A histidine on one of the target's helices is the landmark of this site, with much of the starting nanobody's CDR3 gathered around it. The target is a bacterial DUF3795 domain-containing protein, and the site also includes an aromatic patch and a polar loop.

Target sequence: MKQLIACCGLDCESCDARIATVKNDDELREKTAQKWSAMNNAPEITAATINCMGCRADGVKFAYCSDYCEIRKCVSGKGFNTCGDCDELDSCQIVGAVLQHAPGARENLM

Starting nanobody: QVQLVESGGGSVQAGGSLRLSCVASGDTAMISSMGWFRQAPGKEREGVAALNRYTGRTYYADSVKGRFTVSLDNAKNTVYLQMNSLKPEDTALYYCAAFLFIPHITDPREDLDYWGQGTQVTVSA

Modelled complex:
């Protein structure tokens, strides 16, 4: 349960990439790849790349989460488990967009 | 909150060049792509050029390919549109847009895009 809450407070239990991975659901991988490739102008996002065990869990992570996420980089660099460990959470511009668009994320960090 | 501020619009004769700039500020960490859209009077807004912030991959409308170049300075959170060989049909209000990617959101619709106020480009014959 704790391992499924991302560094930013999002719940990886509901993430389509994680769900597709743990269920080995190729139909969900394809739907997710179509959505995410369009959202990112990234044709390299294909069903074969939709693999993730969760932001803070052991195992494979979707490339944007492992390679590009500034939130994960910040949390790791400060030696925190999540943004919930950070004194600047309420004013942070790195995690701010997540907290704005997914209000449950803040609750999860508590 | 992401704020986008465009600059660099103006009037130019056909064949001329302009360079638009758009500075992003605020909660910019989740922006995955930025781009330029335009709207001429009485027409639908159309995509002109876009750039993936992570990979640098670019996309252009057919009508501007070879004439316009989109680029990004990640350190300054600034996207540029270099417009060469301008034609009267390029006359429009040009908007900067930024798109967030937050993969866990189960209904990630229209709230994941941010827009500037626009900068006018006028190309006279």
């Amino acid at each position: 349960m704790k391992q499924l809450i991302a560094c930013c407070g999002l719940d990886c239990e509901s993430c389509d990439a994680r769900i597709a991975t743990v269920k080995n659901d190729d139909e969900l991988r394809e739907k997710t790849a179509q959505k995410w490739s369009a959202m990112n102008n990234a044709p390299e996002i294909t069903a074969a790349t939709i693999n993730c065990m969760g932001c803070r869990a052991d195992g494979v992570k979707f490339a944007y989460c492992s390679d590009y996420c500034e939130i994960r980089k910040c949390v790791s660099g400060k030696g925190f488990n999540t943004c919930g460990d950070c004194d600047e959470l309420d004013s942070c511009q790195i995690v701010g967009a997540v907290l704005q668009h997914a209000p449950g994320a803040r609750e999860n960090l508590m | 909150q992401v704020q986008l501020v465009e600059s660099g619009g103006g009037s130019v004769q056909a064949g001329g060049s302009l360079r638009l700039s758009c500075v992003a500020s605020g909660d910019t960490a989740m922006i995955s792509s930025m781009g330029w859209f335009r709207q001429a009077p009485g027409k639908e807004r159309e995509g002109v050029a876009a750039l993936n912030r992570y990979t640098g991959r670019t996309y252009y409308a057919d009508s501007v390919k070879g004439r316009f170049t989109v680029s990004l300075d990640n350190a300054k959170n600034t996207v540029y549109l270099q417009m060469n060989s301008l034609k009267p049909e390029d006359t429009a209000l040009y908007y900067c847009a930024a798109f967030l990617f937050i993969p866990h959101i189960t209904d990630p619709r229209e709230d994941l895009d941010y827009w500037g106020q626009g900068t006018q480009v006028t190309v006279s014959a």

All structures and effects described here come from computation, not measurement. Residues are numbered sequentially along each chain, not by an antibody scheme. Each variant is built on the best design so far, the incumbent, and compared with it.

## Positions 52 and 103

What does Asn52Ser + Pro103Ile do, when Asn52 in CDR2 hydrogen-bonds to the target's Tyr64 and Asn40 backbone, and Pro103 in CDR3 rests on its Trp36?

Predicted affinity falls sharply, and no reliable pose emerges. Serine may be too short for those bonds, and isoleucine may reshape CDR3, but their effects cannot be separated here.

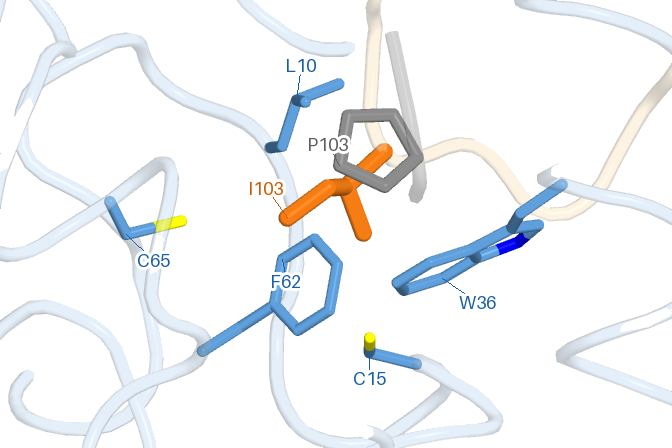
Pro103Ile is shown with the old side chain gray, the new one orange, and target residues, including Leu10, Trp36 and Phe62, blue. The close-ups each come from a single predicted structure, whose polar contacts are dashed; only those that persist from model to model count as bonds in the text.

## Position 114

The binder's Tyr114 lies against target His101 and hydrogen-bonds to it and to Gln100, so how does Tyr114Trp fare?

It ranks far lower, with its placement uncertain. Tryptophan lacks the hydroxyl and is bulkier, and either difference could upset the fit.

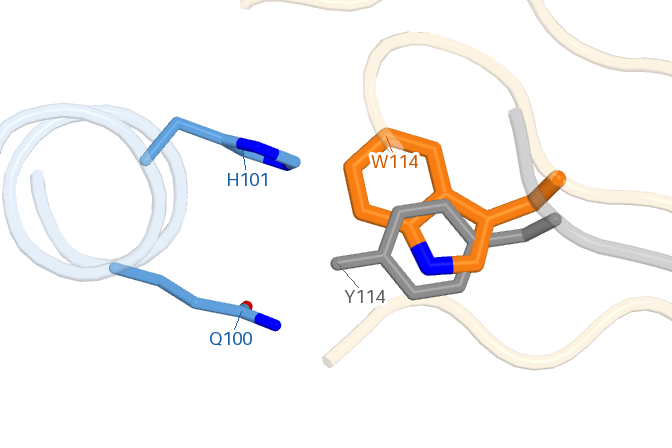
Tyr114Trp appears beside target Gln100 and His101.

## Position 29

What follows from Ala29Leu, where the CDR1 alanine sits against the target's Glu70 and Ile94?

Computed binding goes down steeply. There is no dependable structure to inspect, but a space that suits a methyl group may be too tight for leucine.

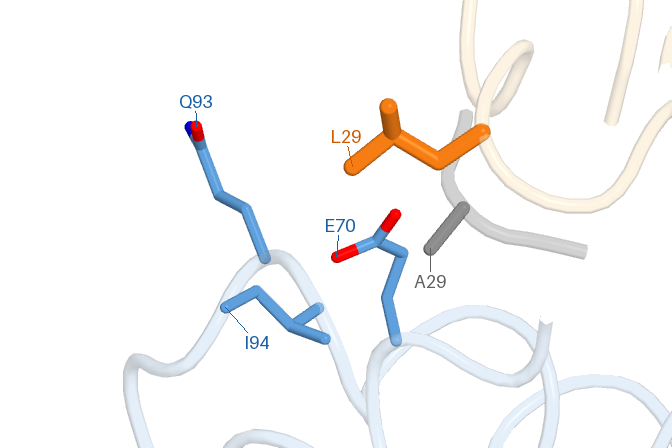
Ala29Leu is drawn with target Glu70, Gln93 and Ile94.

## Position 103

How does Pro103Val alone compare, replacing the proline that meets target Trp36?

This variant ranks far lower and has no settled pose. Valine is also small and nonpolar, which suggests that proline's ring matters, perhaps by holding CDR3 in shape.

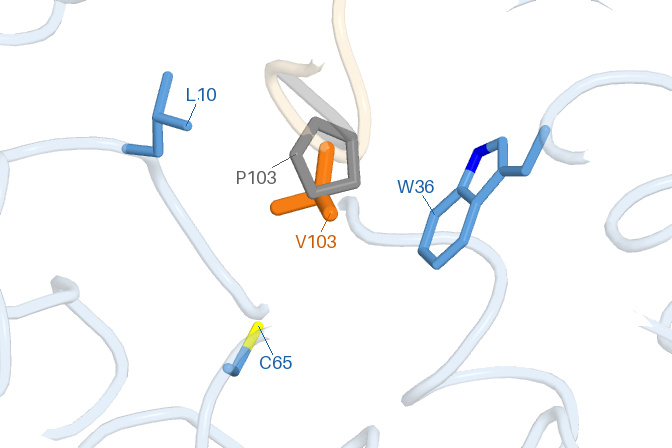
Pro103Val is shown with target Leu10, Trp36 and Cys65.

## Position 102

Ile102 in CDR3 nestles against the target's Leu10 and His101, so what does Ile102Phe bring?

A large fall in predicted affinity follows, and the complex cannot be modelled with confidence. Both residues are hydrophobic, so the likely trouble is a broad, rigid ring where a compact branched chain fits.

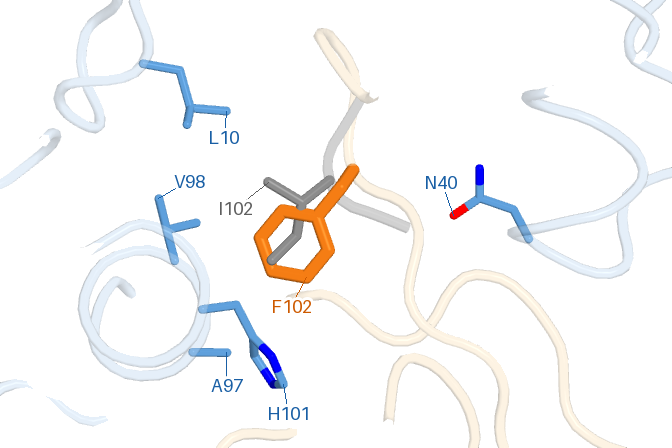
Ile102Phe appears among target residues including Leu10, Val98 and His101.

## Position 33

What happens with Ser33Val, at a CDR1 serine that only grazes the target's Met39 and Asn41?

Predicted affinity rises, and the variant becomes the incumbent. Val33 rests against target Asn40, plausibly filling space that serine leaves open. Elsewhere, binder Asp107 gains a salt bridge to target Lys35, and binder Asp111 adds packing and a hydrogen bond with target His101. Some of the benefit may therefore come from CDR3 settling differently.

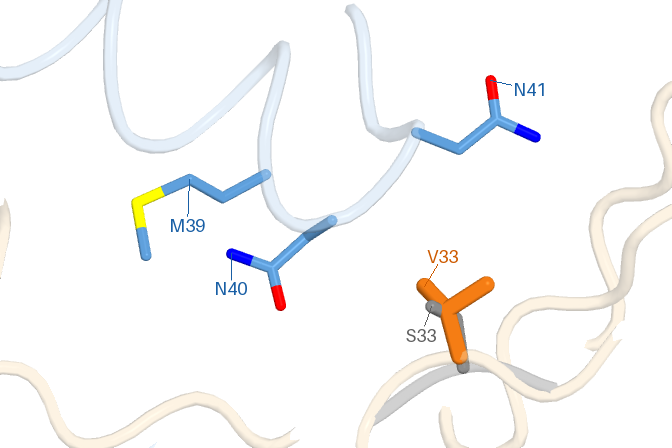
Ser33Val is drawn beside target Met39, Asn40 and Asn41.

## Positions 101 and 104

The binder's Phe101 sits among target Trp36, Met39, Asn40, Phe62 and Tyr64, while its His104 touches target Leu10 and Asp11, hydrogen-bonding to the latter's backbone. What does Phe101Met + His104Thr do?

Computed binding goes far down, leaving no trustworthy pose. Losing a ring from such aromatic surroundings is a plausible cause, though threonine may contribute.

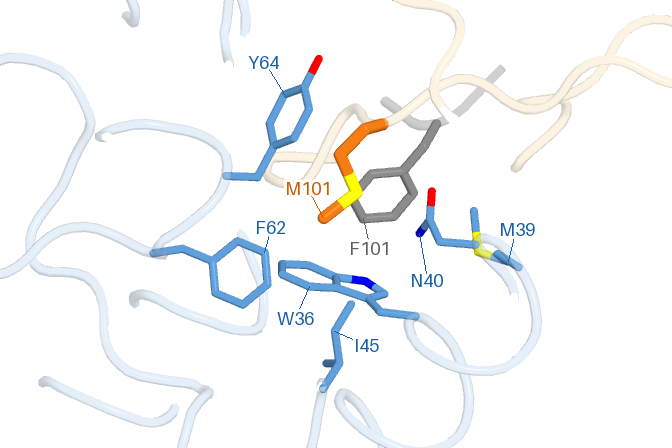
Phe101Met is shown among target residues including Trp36, Phe62 and Tyr64.

## Position 107

How does Asp107Glu fare, given the aspartate's salt bridge to target Lys35?

It ranks about level, so the incumbent keeps Asp107. Glutamate makes the same bridge, and the flexible lysine probably accommodates either length of acid.

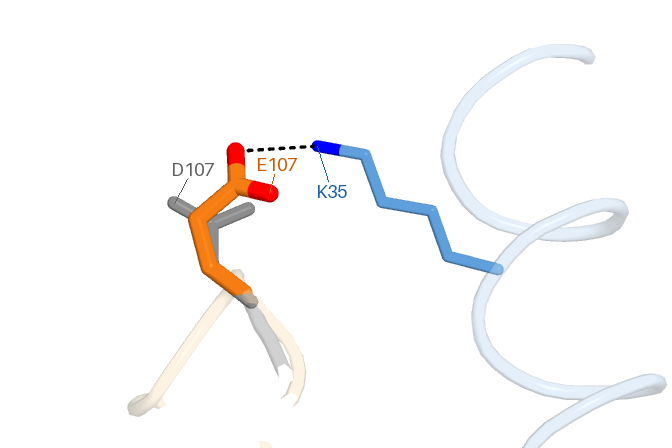
Asp107Glu appears with target Lys35.

## Positions 26 and 101

What comes of Gly26Glu + Phe101Leu, where Gly26 in CDR1 brushes target Gln93 and Phe101 occupies the target's patch around Trp36, Phe62 and Tyr64?

Predicted affinity falls heavily, and the binder's position is unresolved. Leucine, like methionine, may be a poor substitute for a flat ring. Neither is tested alone, however, and losing glycine's flexibility could strain CDR1.

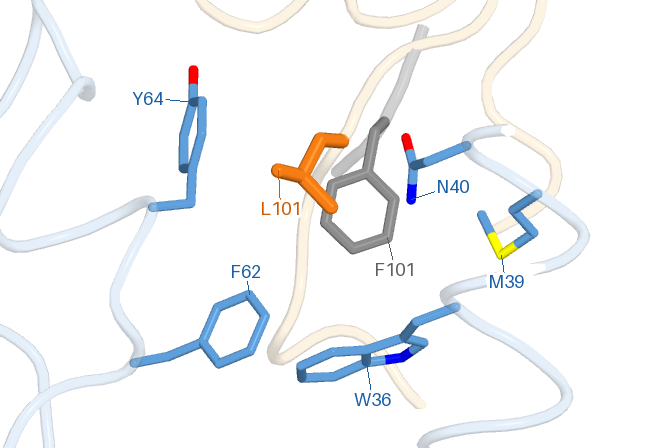
Phe101Leu is drawn with target Trp36, Met39, Asn40, Phe62 and Tyr64.

## Positions 27 and 104

Asp27 in CDR1 lies on the target's Gly96 and Ala97, and His104 in CDR3 meets its Leu10 and Asp11. What is the effect of Asp27Gln + His104Val?

Computed binding goes up, and both changes are carried forward. Gln27 keeps the old contacts and also reaches target Gln93. Val104 gives up the backbone hydrogen bond to Asp11 and sits against target Leu10 and Cys15, which should suit a small nonpolar side chain.

Nearby, binder Ile102 gains contact with target Val98, and binder Thr106 hydrogen-bonds to target Trp36 and touches Met39, although binder Asp111 loses a hydrogen bond to target His101. Closer packing may explain the gain, but neither change can be credited alone.

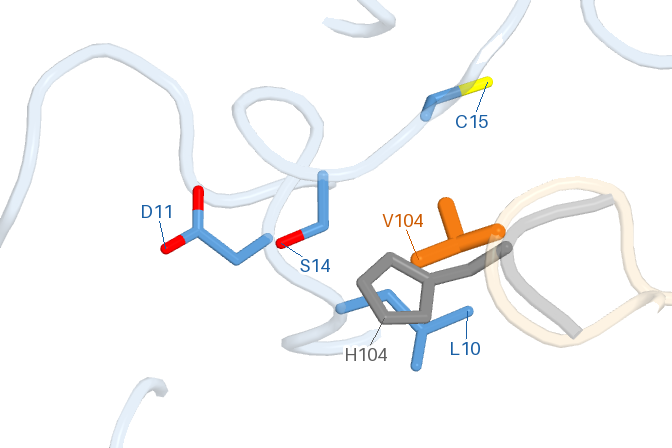
His104Val is shown with target Leu10, Asp11, Ser14 and Cys15.

## Position 55

What does Thr55Trp do at a CDR2 threonine that scarcely reaches the target's Glu44 and Tyr68?

Predicted affinity is essentially unchanged, and Thr55 stays. The tryptophan spreads across target Asn40, Ala42, Glu44, Ile45 and Phe62, and further packing appears elsewhere, but binder Asn52 loses its hydrogen bond to target Tyr64. That loss may offset the added surface.

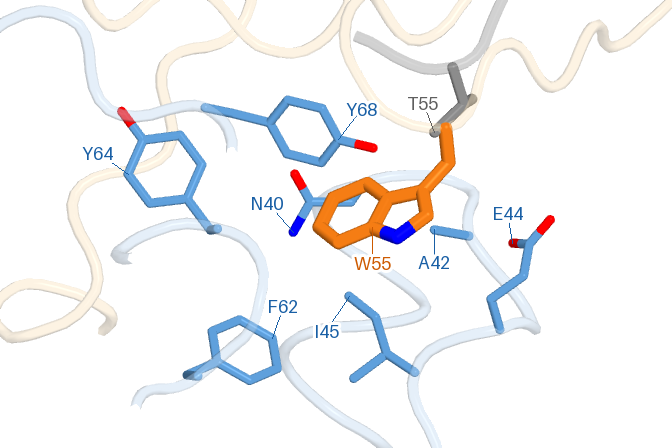
Thr55Trp appears among target residues including Asn40, Glu44, Ile45 and Phe62.

## Position 59

In the incumbent, Tyr59 of CDR2 only skims target Asn41, so how does Tyr59Arg compare?

It ranks higher and takes over as the incumbent. Arg59 lies along Asn41 and hydrogen-bonds to it, suggesting that a long, flexible donor suits this polar loop. Binder Ala29 also regains contact with target Glu70, while the framework's Gln1 lets go of target Gln100.

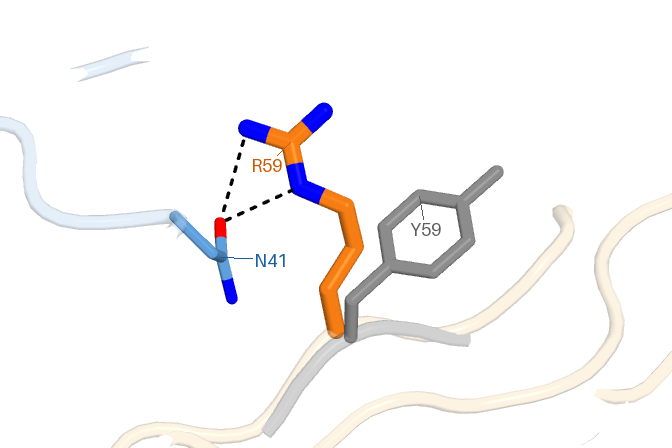
Tyr59Arg is drawn beside target Asn41.

## Position 57

What follows from Arg57Ser, when the arginine leans on the target's Asn41 and Pro43 and forms a salt bridge with its Glu44?

Computed binding holds roughly steady, and the change is not kept. Serine hydrogen-bonds to the Asn41 backbone, binder Gln1 recovers its bond to target Gln100, and binder Thr55 meets target Tyr68. These may compensate, or the salt bridge may contribute little.

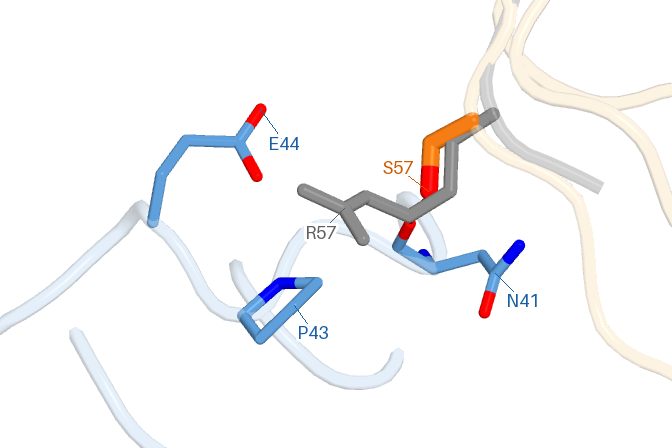
Arg57Ser is shown with target Asn41, Pro43 and Glu44.

## Position 54

Tyr54 in CDR2 rests against the target's Tyr64 and Tyr68, so what does Tyr54Lys do?

Predicted affinity falls. Lysine still touches both tyrosines and adds a hydrogen bond to the Tyr68 backbone, so the contacts alone do not explain the result. Perhaps a thin, charged chain covers these rings less well than another ring does.

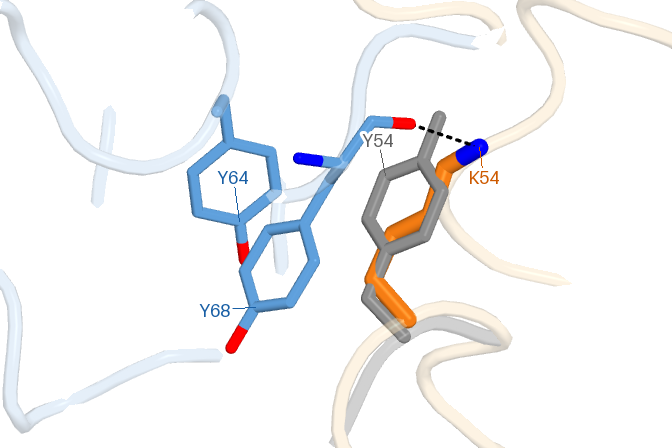
Tyr54Lys appears with target Tyr64 and Tyr68.

## Positions 103 and 107

How does Pro103Lys + Asp107Glu fare, with Pro103 against target Trp36 and Asp107 now lacking a consistent partner?

The variant ranks far lower, and no convincing complex forms. Asp107Glu makes little difference on an earlier incumbent, so suspicion falls on the lysine, which removes proline's constraint and brings charge to a nonpolar spot.

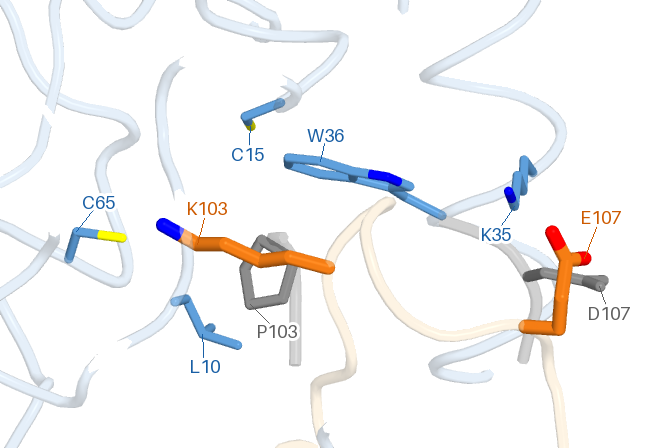
Pro103Lys + Asp107Glu is drawn with target residues including Leu10, Lys35 and Trp36.

## Positions 54 and 114

The binder's Tyr54 contacts target Tyr64 and Tyr68, and its Tyr114 both touches and hydrogen-bonds to target His101. What comes of Tyr54Trp + Tyr114His?

Computed binding goes down. Trp54 keeps both tyrosine contacts and adds target Asn40, but His114 hardly reaches His101, and binder Asn52 loses its bond to Tyr64. Histidine may be too short, or tryptophan may disturb its neighbour, and the pair leaves both possibilities open.

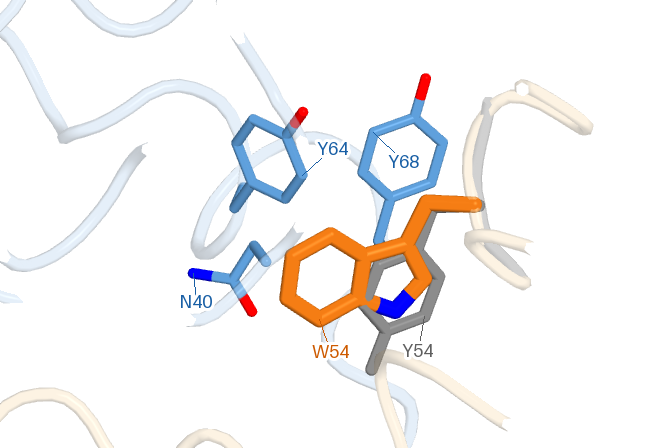
Tyr54Trp is shown with target Asn40, Tyr64 and Tyr68.

## Position 108

What happens with Pro108Val, at a CDR3 proline that has no lasting contact with the target?

It ranks lower. Valine just brushes target Lys35, and binder Ala29 loses touch with target Glu70. These small shifts explain little, though the proline may help set the loop's shape.

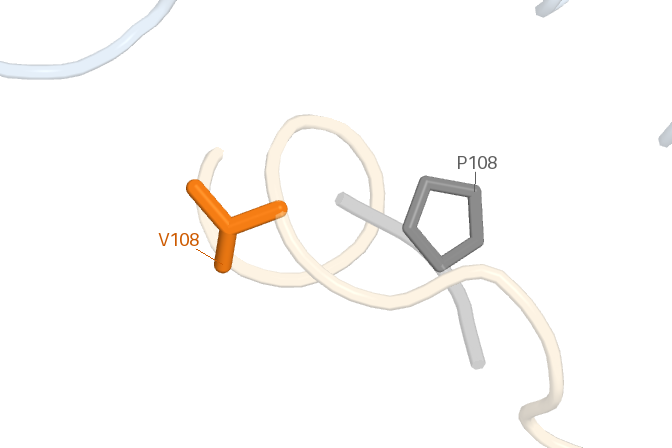
Pro108Val is shown with the old binder laid onto the new pose and no target residue near enough to draw.

## What the target wants

The best design overall carries Asp27Gln + Ser33Val + Tyr59Arg + His104Val. It ranks far higher than the starting nanobody, and its interface is predicted with confidence.

Final nanobody: QVQLVESGGGSVQAGGSLRLSCVASGQTAMISVMGWFRQAPGKEREGVAALNRYTGRTRYADSVKGRFTVSLDNAKNTVYLQMNSLKPEDTALYYCAAFLFIPVITDPREDLDYWGQGTQVTVSA

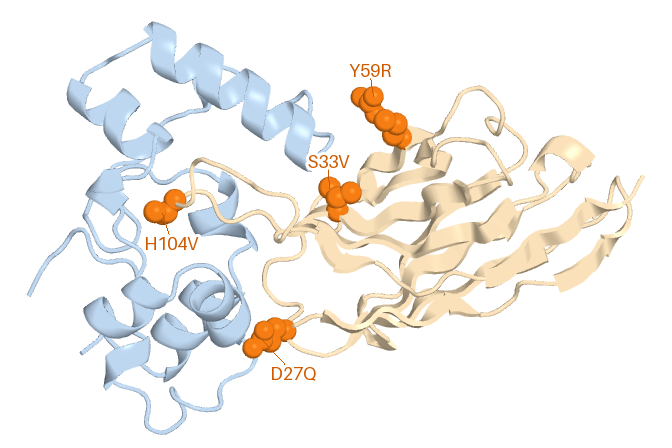
The whole final complex shows the target in pale blue, the binder in pale orange, and side chains that differ from the start as orange spheres.

The predictions favor a closely fitted CDR3. Binder Phe101 fills the target's aromatic patch, Pro103 meets target Trp36, and Ile102 and Tyr114 join Leu100, Ile105, Asp111 and Leu112 around target His101. In CDR2, they favor keeping tyrosine at 54 against target Tyr64 and Tyr68, and probably asparagine at 52 for its hydrogen bonds.

Around that core, they favor a small nonpolar side chain at 33 against target Asn40 and a long hydrogen-bond donor at 59 for target Asn41. Glutamine at 27 and valine at 104 are favored as a pair. Binder positions 55, 57 and 107 tolerate the changes tried, without a clear gain.

The changes to avoid are extra bulk at 29, 102 or 114, lysine at 54, and replacing the prolines at 103 or 108. Removing the ring at binder position 101 also looks costly, although that evidence comes only from paired changes.